Antibody side chains at a helical surface of a plant 14-3-3 protein

The surface this antibody Fv covers is a mostly helical patch, broken by a short loop, on a 14-3-3 domain-containing protein from Pentapetalae. It mixes hydrophobic side chains with acidic and basic ones. Nothing here is measured experimentally: structures and binding effects alike are computational predictions.

Target sequence: MGDYHRYLAEFRTAQDRKDAAEHTLTAYKAAQDIATSELPPTHPIRLGLALNFSVFYYEILNSPDRACSLAKQAFDEAIAELDTLGEESYKDSTLIMQLLRDNLTLWTSDMQDEGTEEIKEAAATKPAEEEKET

Starting Fv: VH: QVQLVQSGAEVKKPGASVKVSCKASGYTFTTFEINWMRQAPGQGLEWMGWILPKNGATTYADKFQGRVTFTLDTSISTAYMELSRLRSDDTAVYYCARAYYHVEMLWVLDIWGQGTLVTVSS VL: DVVMTQSPLSLPVTLGQPASISCRSSQSVPPISTISQLHWYLQKPGQSPQLLIYEVSNRFSGVPDRFSGSGSGTDFTLKISRVEAEDVGVYYCMQKLYSRYTFGQGTKLEIK

In silico complex, binder last:
């Protein structure tokens, strides 16, 4: 009798988490659409949203590929415009960009540890694809 | 291969101007900053500034502000550095270099031109 | 403005012995408020500079593992565990802080 009630409570808790996660995902996507359309890629609000959304993908949705893709895209879009900022704006933006990059380094290392180890030097030279376009 | 090829050596008189070219190949020219450095004989490297080919934005080191101008011709993937009102202490080898930046590796001068000797003498 | 100070400026080394080069910045390279941008370049005799170590401690592609970088804040070190003849040249540290790049004065490594 007690085990039956415990099983039912655990099932309801799992369903509530799935529903909450789907609602949160919808909210993040809506916020991202607004931030992308209204704010430059270096804006701390846009970067902070990307950070939180990528963590949600990684930790809650167990979607490390999507988490890394989102964080990398946000970082790369910001870095392309960063040097045009004044010193004060530069500091605010780079604080959040460093957090995105720290997460990417950690998450990429975790994915490599679950599979065959890859040389980071090869990843660091990856822009050969862009070199071929010229 | 990714490379930057600079124009040949120049001899100039004080008060003249010099324009050094830097032609990029093997990559998308508009993606990365082109930085300019110089090195006087027996001296260390000195940063002069950069230009971003995507939009033409520039930053000049304070020492060169007002005397140096960076320009582009994106149709031939070429950056230019022009230094005016030359003095004898502007005699140096001038380098261009690409500043590579993606999340994996940031703001490294990974590809350098071969250098252009500019001699300023009366 | 940032000032990068290298020590020593001249470094004669016996072949096969270790070498160590110090680089000090007048402004901190903190990972919290700016993206870490401390790099090392080698200019071999008669050549353009080449990237050696990026972001304090990462070896660039093709750089032998006898080279290592370390440091934080304002103090950084490049080490060569066993100097070879091909290591002769001038070593530069470089800091990017915000949109500006600053080189150290250079350390000339020679075989004695």
């Amino acid at each position: 009798m007690g085990d039956y009630h415990r099983y039912l409570a655990e099932f309801r808790t799992a369903q509530d988490r799935k529903d909450a996660a789907e609602h949160t995902l919808t909210a993040y996507k809506a916020a991202q659409d607004i931030a992308t359309s209204e704010l430059p890629p270096t804006h701390p609000i846009r970067l902070g949203l990307a950070l939180n959304f990528s963590v949600f993908y990684y930790e809650i949705l167990n979607s490390p590929d999507r988490a890394c893709s989102l964080a990398k895209q946000a970082f790369d879009e910001a870095i392309a415009e960063l040097d045009t900022l004044g010193e004060e704006s530069y500091k605010d933006s780079t604080l959040i960009m460093q957090l995105l990059r720290d997460n990417l380094t950690l998450w990429t290392s975790d994915m490599q540890d679950e599979g065959t180890e890859e040389i980071k030097e090869a990843a660091a030279t990856k822009p050969a694809e862009e070199e071929k376009e010229t | 291969q990714v490379q930057l090829v600079q124009s040949g050596a120049e001899v100039k008189k004080p008060g003249a101007s010099v324009k050094v070219s830097c032609k990029a190949s093997g990559y998308t020219f508009t993606t990365f900053e082109i930085n300019w450095m110089r090195q006087a004989p027996g001296q260390g490297l000195e940063w002069m500034g950069w230009i971003l080919p995507k939009n033409g934005a520039t930053t000049y080191a304070d020492k060169f502000q007002g005397r140096v101008t960076f320009t582009l011709d994106t149709s031939i993937s070429t950056a230019y550095m022009e230094l005016s009102r030359l003095r004898s202490d502007d005699t140096a080898v001038y380098y261009c270099a690409r500043a590579y930046y993606h999340v994996e590796m940031l703001w490294v001068l990974d590809i350098w031109g071969q250098g252009t000797l500019v001699t300023v003498s009366s | 403005d940032v000032v990068m100070t290298q020590s020593p400026l001249s470094l004669p080394v016996t072949l096969g012995q270790p070498a160590s080069i110090s680089c000090r910045s007048s402004q901190s390279v903190p990972p919290i408020s700016t993206i870490s941008q401390l790099h090392w370049y080698l200019q071999k005799p008669g050549q353009s500079p080449q990237l050696l170590i990026y972001e304090v401690s990462n070896r660039f592609s093709g750089v032998p593992d006898r080279f290592s970088g370390s440091g934080s804040g304002t103090d950084f070190t490049l080490k060569i565990s066993r100097v070879e003849a091909e290591d002769v040249g001038v070593y530069y540290c470089m800091q990017k802080l915000y949109s500006r790049y600053t080189f150290g004065q250079g350390t000339k490594l020679e075989i004695k």

Numbering is sequential along each chain and follows no antibody scheme. Binder residues carry the label VH or VL, and unlabelled residues belong to the target. In the starting model, CDR-H3 lies across Lys72, Phe75, Ile79 and Arg101, CDR-L1 reaches Thr94, and CDR-L3 covers the stretch from Asp83 to Lys91. Each mutant is built on and compared with the current lead, which at first is the starting Fv.

VL Ile35Glu is predicted to bind much more weakly. The isoleucine, in CDR-L1, rests against Phe75 and Thr94, and with glutamate the model finds no reliable binding arrangement. In this pose, the replacement probably puts a charge where a nonpolar contact is useful.

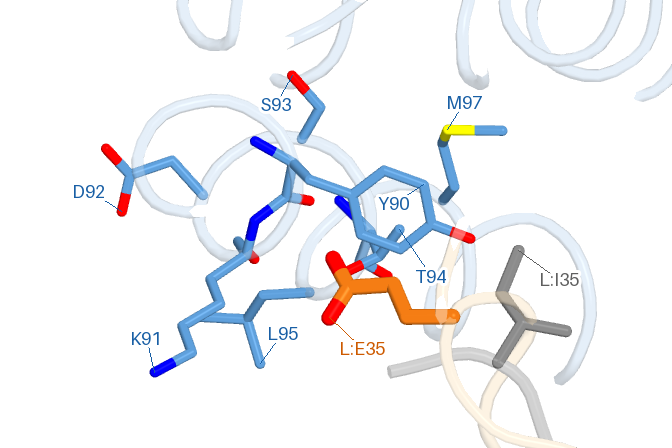
VL Ile35Glu laid onto the earlier pose near Tyr90, Thr94 and Met97, with the old side chain gray, the new one orange and target residues blue. Throughout, dashed lines are the polar contacts of just the one model drawn; the discussion ignores those that don't recur across predictions.

VL Ile32Gly has a strongly negative predicted effect. This CDR-L1 isoleucine only grazes Leu95, yet the mutant cannot be placed with confidence. So small a contact does not explain the loss, although glycine's flexibility may unsettle the loop.

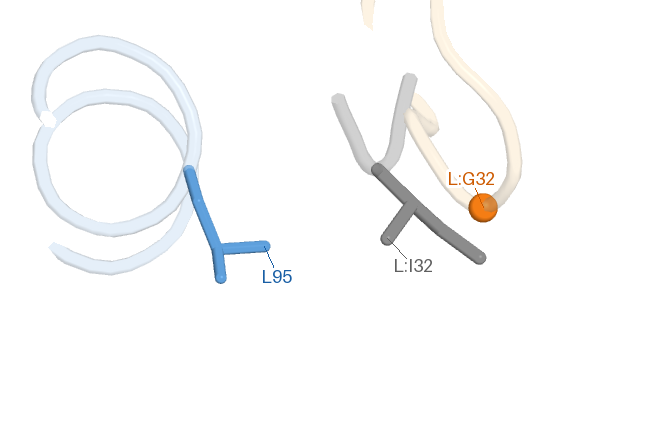
VL Ile32Gly laid onto the earlier pose beside Leu95.

VL Ser99Lys is strongly favored by the calculation and becomes the current lead. The serine in CDR-L3 sits against Asp83; lysine keeps that contact and adds a hydrogen bond to the Asp83 backbone. A long, positive side chain plausibly suits this acidic spot. The Fv also shifts, bringing VH His102 into a hydrogen bond with Asp76, while VH Leu106 leaves Arg101 and VH Trp107 leaves Asp83.

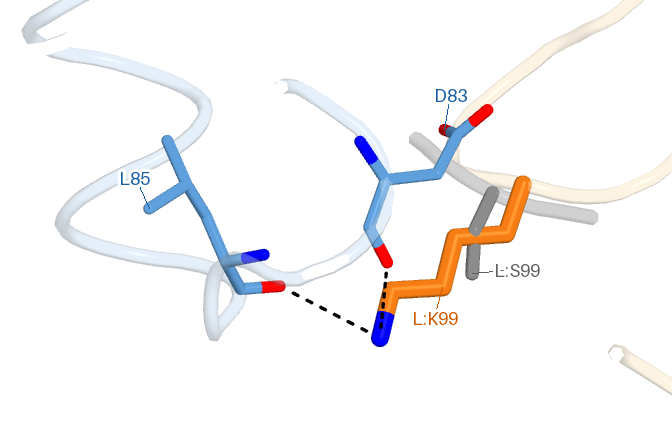
VL Ser99Lys with Asp83 and Leu85.

VH Trp107Tyr leaves predicted binding about the same, so the current lead stays. In CDR-H3, the tryptophan lies against Ile79 and Leu82, whereas tyrosine meets Ile79 and Asp83 in a shifted pose. Either aromatic ring seems able to cover Ile79.

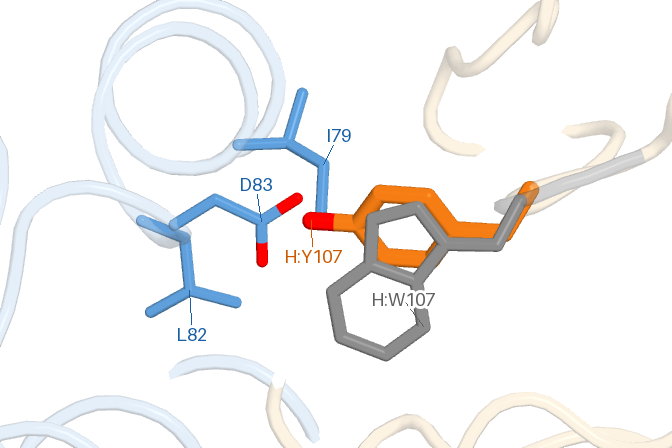
VH Trp107Tyr near Ile79, Leu82 and Asp83, with the old binder laid onto the new pose.

VH Leu106Trp together with VL Lys99Leu is far less likely to bind, by the model. VH Leu106 normally contacts Phe75 and Ile79, VL Lys99 bonds to the Asp83 backbone, and the double mutant has no dependable pose. Tryptophan may crowd the first site, and leucine removes the amine from the second, but their effects cannot be separated.

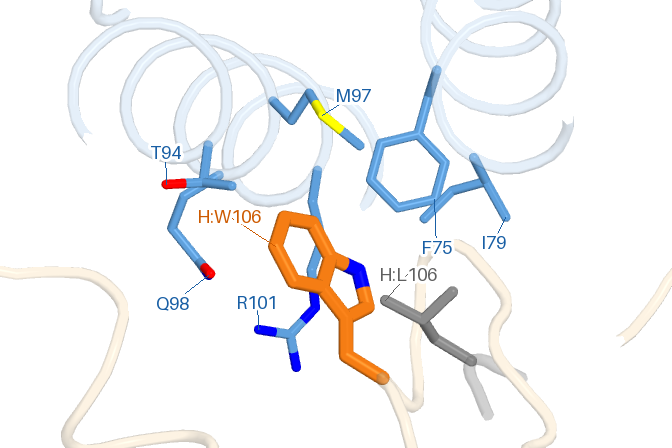
VH Leu106Trp among Phe75, Ile79, Met97 and Arg101.

With VL Tyr98Lys, the predicted effect is large and negative. The CDR-L3 tyrosine spreads over Gly86, Glu87 and Tyr90 and hydrogen bonds to the Glu87 backbone. Lysine offers a salt bridge to Glu87 instead, while the pose moves and VL Ile35 loses Thr94 and Met97. The ion pair appears to be a poor substitute for the ring's broad contact.

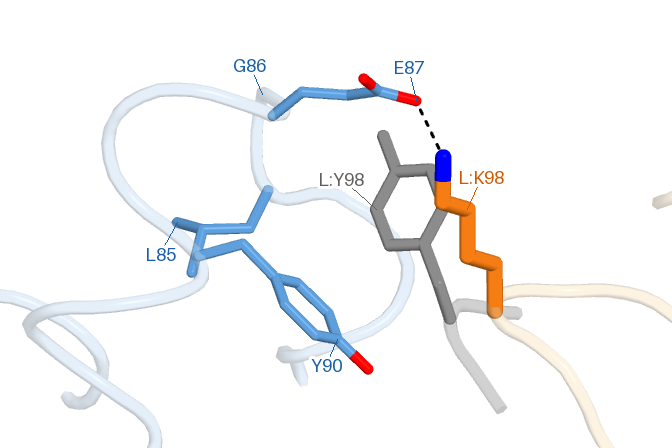
VL Tyr98Lys beside Leu85, Gly86, Glu87 and Tyr90.

VL Glu55Tyr is strongly disfavored by the calculation. This CDR-L2 glutamate forms a salt bridge with Arg101, and the tyrosine mutant yields no convincing complex. The likely reason is that a bulky, neutral ring cannot supply the arginine's countercharge.

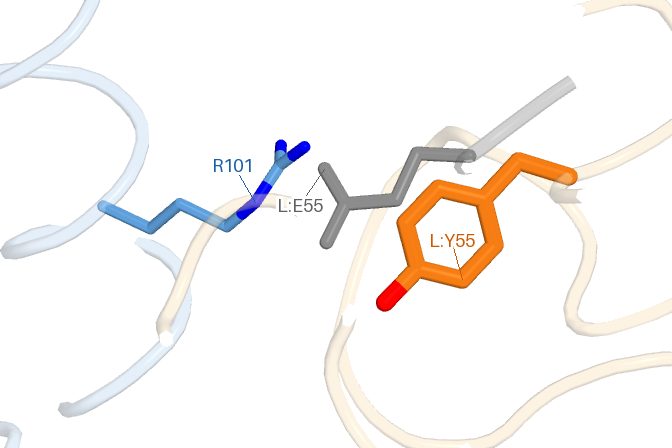
VL Glu55Tyr with Arg101.

VL Lys99Tyr is predicted to bind more weakly. Tyrosine still touches Asp83, but its hydrogen bond goes to the backbone of Leu85, and in the altered pose VH Glu104 loses a salt bridge with Lys72. Reach and hydrogen bonding alone apparently do not replace lysine, which points to its charge.

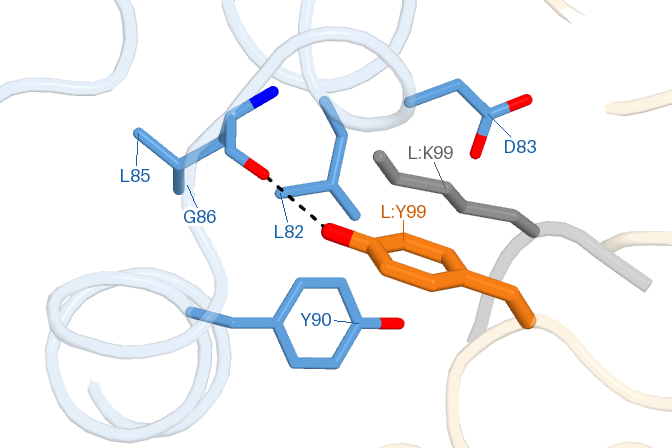
VL Lys99Tyr near Leu82, Asp83, Leu85 and Tyr90.

For VL Lys99Ala, the predicted effect is negative. Alanine stays against Asp83, but its methyl group has neither a charge nor a hydrogen bond donor, which may account for the drop. As the Fv moves, VL Ile32 also loses Tyr90, and VL Ile35 loses its backbone hydrogen bond to Arg101.

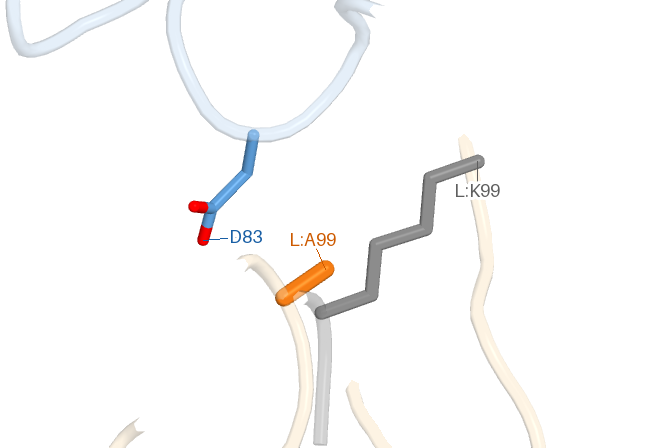
VL Lys99Ala at Asp83, with the old binder laid onto the new pose.

VL Ile35Val makes the Fv less likely to bind, by the model. In the current lead, isoleucine reaches Phe75, Thr94 and Met97, and its backbone bonds to Arg101. Valine, one carbon smaller, holds no consistent target contact in the shifted pose, so being hydrophobic does not seem sufficient here.

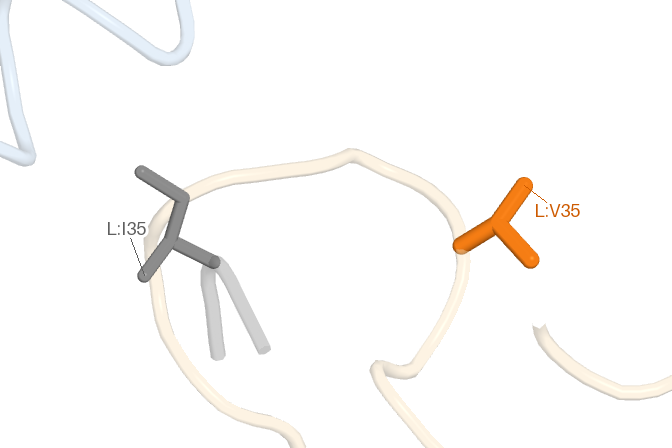
VL Ile35Val, with the old binder laid onto the new pose and no target residue near enough to draw.

VL Lys96Glu is predicted to bind far more weakly. The CDR-L3 lysine makes a salt bridge with Asp83, and the model cannot settle on a pose once the charge is reversed. Repulsion is a reasonable explanation, especially since VH Glu33 also lies near Asp83 in the starting model.

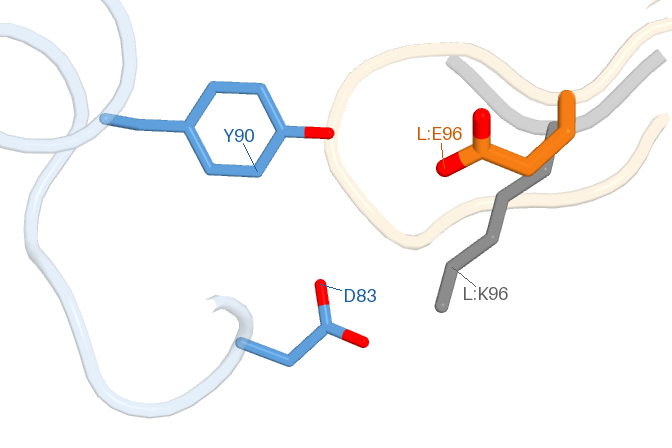
VL Lys96Glu laid onto the earlier pose near Asp83 and Tyr90.

The pair VH Val103Leu and VH Trp107Glu is heavily disfavored by the calculation. The valine fits among Lys72, Phe75, Arg101 and Leu104, with backbone hydrogen bonds to Asp76 and Arg101, while the tryptophan covers Ile79 and Leu82. No trustworthy pose emerges for the mutant. Leucine may be too large, or glutamate may be unsuited to a hydrophobic patch beside Asp83, and neither is tested alone.

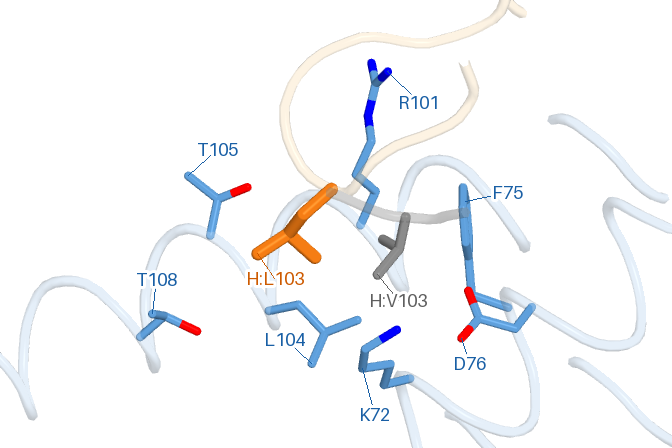
VH Val103Leu among Lys72, Phe75, Asp76, Arg101 and Leu104.

VH His102Ser is predicted to bind more tightly and joins VL Ser99Lys in the current lead. The CDR-H3 histidine contacts and hydrogen bonds to Asp76, while serine only brushes Phe75 and Asp76, so the local contacts do not explain the gain. The smaller residue may let the Fv settle differently. In the new pose, VH Lys54 forms a salt bridge with Glu81, VH Leu106 regains Arg101, and the VL Thr34 backbone bonds to Gln98. Meanwhile, VL Ile35 comes away from Met97 and Arg101.

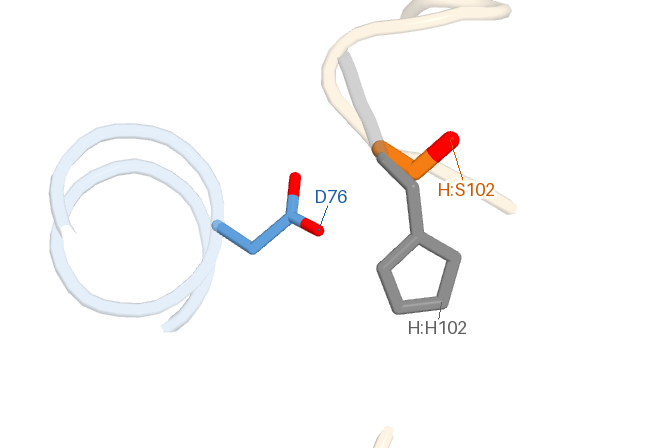
VH His102Ser beside Asp76.

VL Lys99Ser, a return to the starting residue, has a strongly negative predicted effect. Lysine now lies against Asp83 without its earlier hydrogen bond, and serine scarcely reaches that residue. Hydrogen bonds from VL Thr34 to Gln98 and from VL Tyr98 to the Leu85 backbone also disappear. This suggests that lysine's value rests on its length and charge more than on one particular bond.

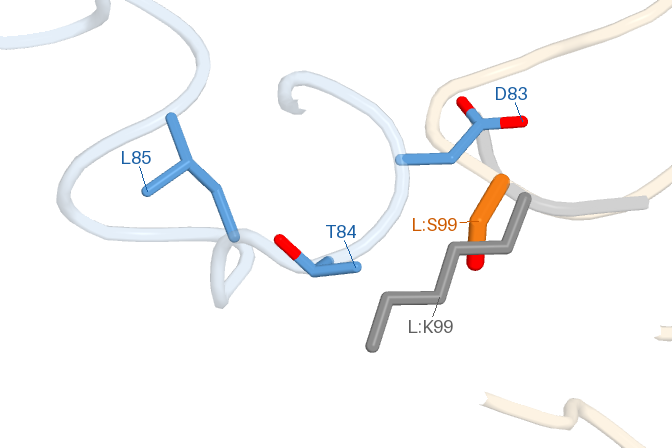
VL Lys99Ser with Asp83, Thr84 and Leu85.

VH Trp107Tyr combined with VL Ile35Glu has a positive predicted effect, and both replacements enter the current lead. The tyrosine keeps Ile79 and trades Leu82 for Asp83. VL Ile35 has no stable target contact by this point, whereas glutamate rests on Tyr90 and hydrogen bonds to it through its own backbone. Elsewhere, VL Thr34 gains Phe75 and the VH Glu104 backbone bonds to Arg101. Neither replacement is isolated in this background, so neither gets the credit. Glutamate, so costly in the starting Fv, may be tolerated now because the isoleucine has no packing left to lose.

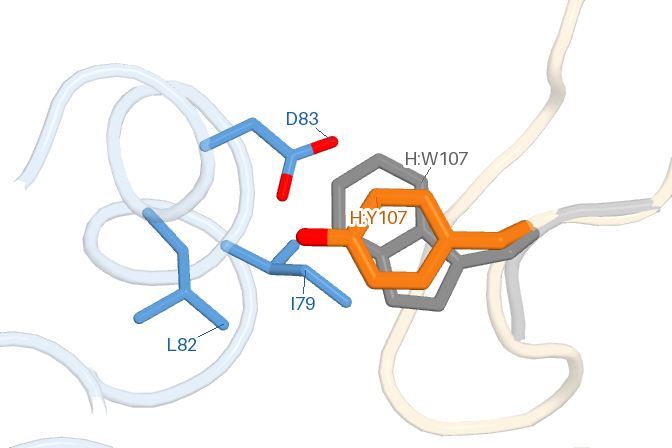
VH Trp107Tyr with Ile79, Leu82 and Asp83.

VH Phe32Tyr with VH Leu106Asp is much less likely to bind, by the model. Neither ring at the CDR-H1 position makes a lasting target contact. In CDR-H3, aspartate exchanges leucine's packing against Phe75 and Arg101 for a salt bridge to Arg101, and the VH Glu104 backbone bond to that arginine is lost. Uncovering Phe75 is a plausible cause, though an indirect effect of VH Phe32Tyr cannot be excluded.

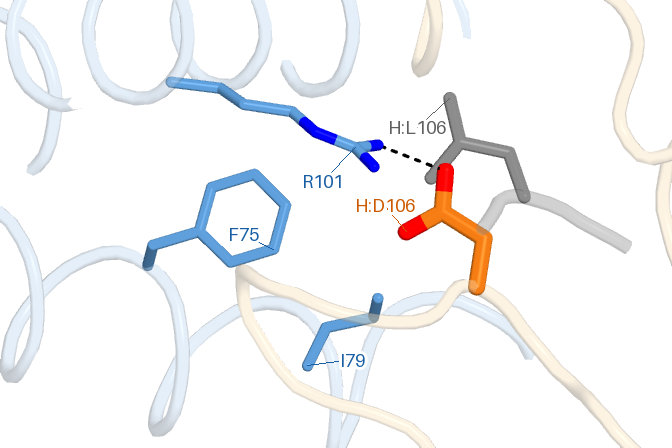
VH Leu106Asp near Phe75, Ile79 and Arg101.

VH Val103Asp is sharply disfavored by the calculation. Aspartate gains a salt bridge to Lys72 but gives up valine's fit among Lys72, Phe75, Arg101 and Leu104, along with the backbone bonds to Asp76 and Arg101. The pose changes, VH Glu104 loses its own bridge to Lys72, and VL Thr34 loses Phe75. Despite the basic residues around it, this site appears to prefer a nonpolar group, since lysine and arginine also offer long hydrocarbon stems.

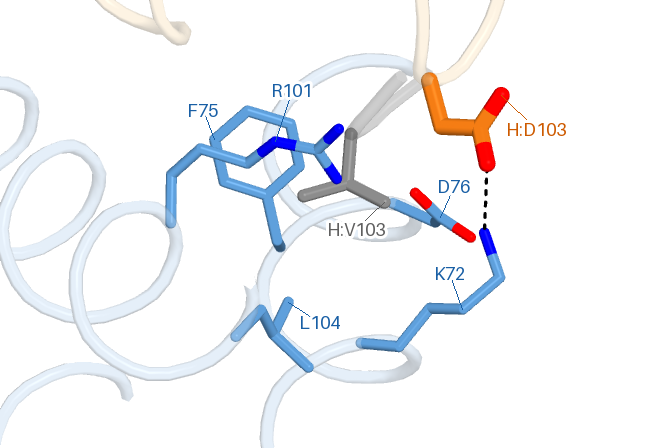
VH Val103Asp among Lys72, Phe75, Asp76, Arg101 and Leu104.

The best design overall carries VH His102Ser, VH Trp107Tyr, VL Ile35Glu and VL Ser99Lys. The calculation strongly favors it over the starting Fv and models its interface with confidence.

Final Fv: VH: QVQLVQSGAEVKKPGASVKVSCKASGYTFTTFEINWMRQAPGQGLEWMGWILPKNGATTYADKFQGRVTFTLDTSISTAYMELSRLRSDDTAVYYCARAYYSVEMLYVLDIWGQGTLVTVSS VL: DVVMTQSPLSLPVTLGQPASISCRSSQSVPPISTESQLHWYLQKPGQSPQLLIYEVSNRFSGVPDRFSGSGSGTDFTLKISRVEAEDVGVYYCMQKLYKRYTFGQGTKLEIK

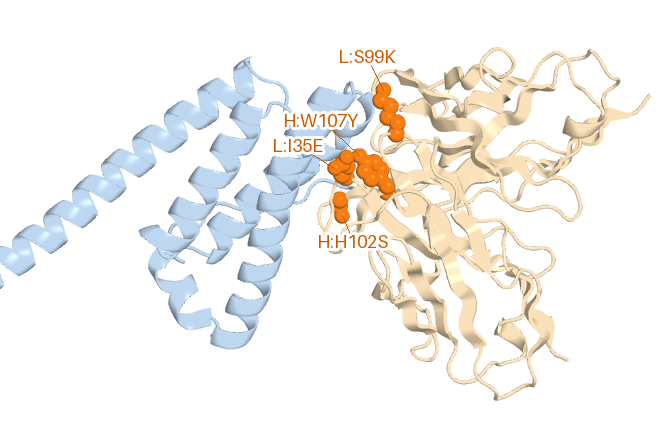
The whole final complex, with the target pale blue, the binder pale orange and side chains that differ from the start as orange spheres.

Against this target, the predictions favor nonpolar cover for Phe75, Ile79 and Leu104. That means a compact valine at VH 103, an aromatic ring at VH 107 and probably leucine at VH 106, though that position is changed only in double mutants. Around this core, they favor VL Glu55 opposite Arg101, lysines at VL 96 and VL 99 beside Asp83, and tyrosine at VL 98 across Gly86, Glu87 and Tyr90. A small serine is preferred to histidine at VH 102. The choice at VL 35 depends on the pose: isoleucine is favored while it reaches Phe75 and Thr94, and glutamate is acceptable once those contacts are gone.

The predictions argue against an acid at VL 96, uncharged residues at VL 99, loss of the acid at VL 55 and glycine at VL 32. They also disfavor giving up a well-packed side chain for a new salt bridge, a trade that goes with much weaker predicted binding at VL 98, at VH 103 and, in a double mutant, at VH 106.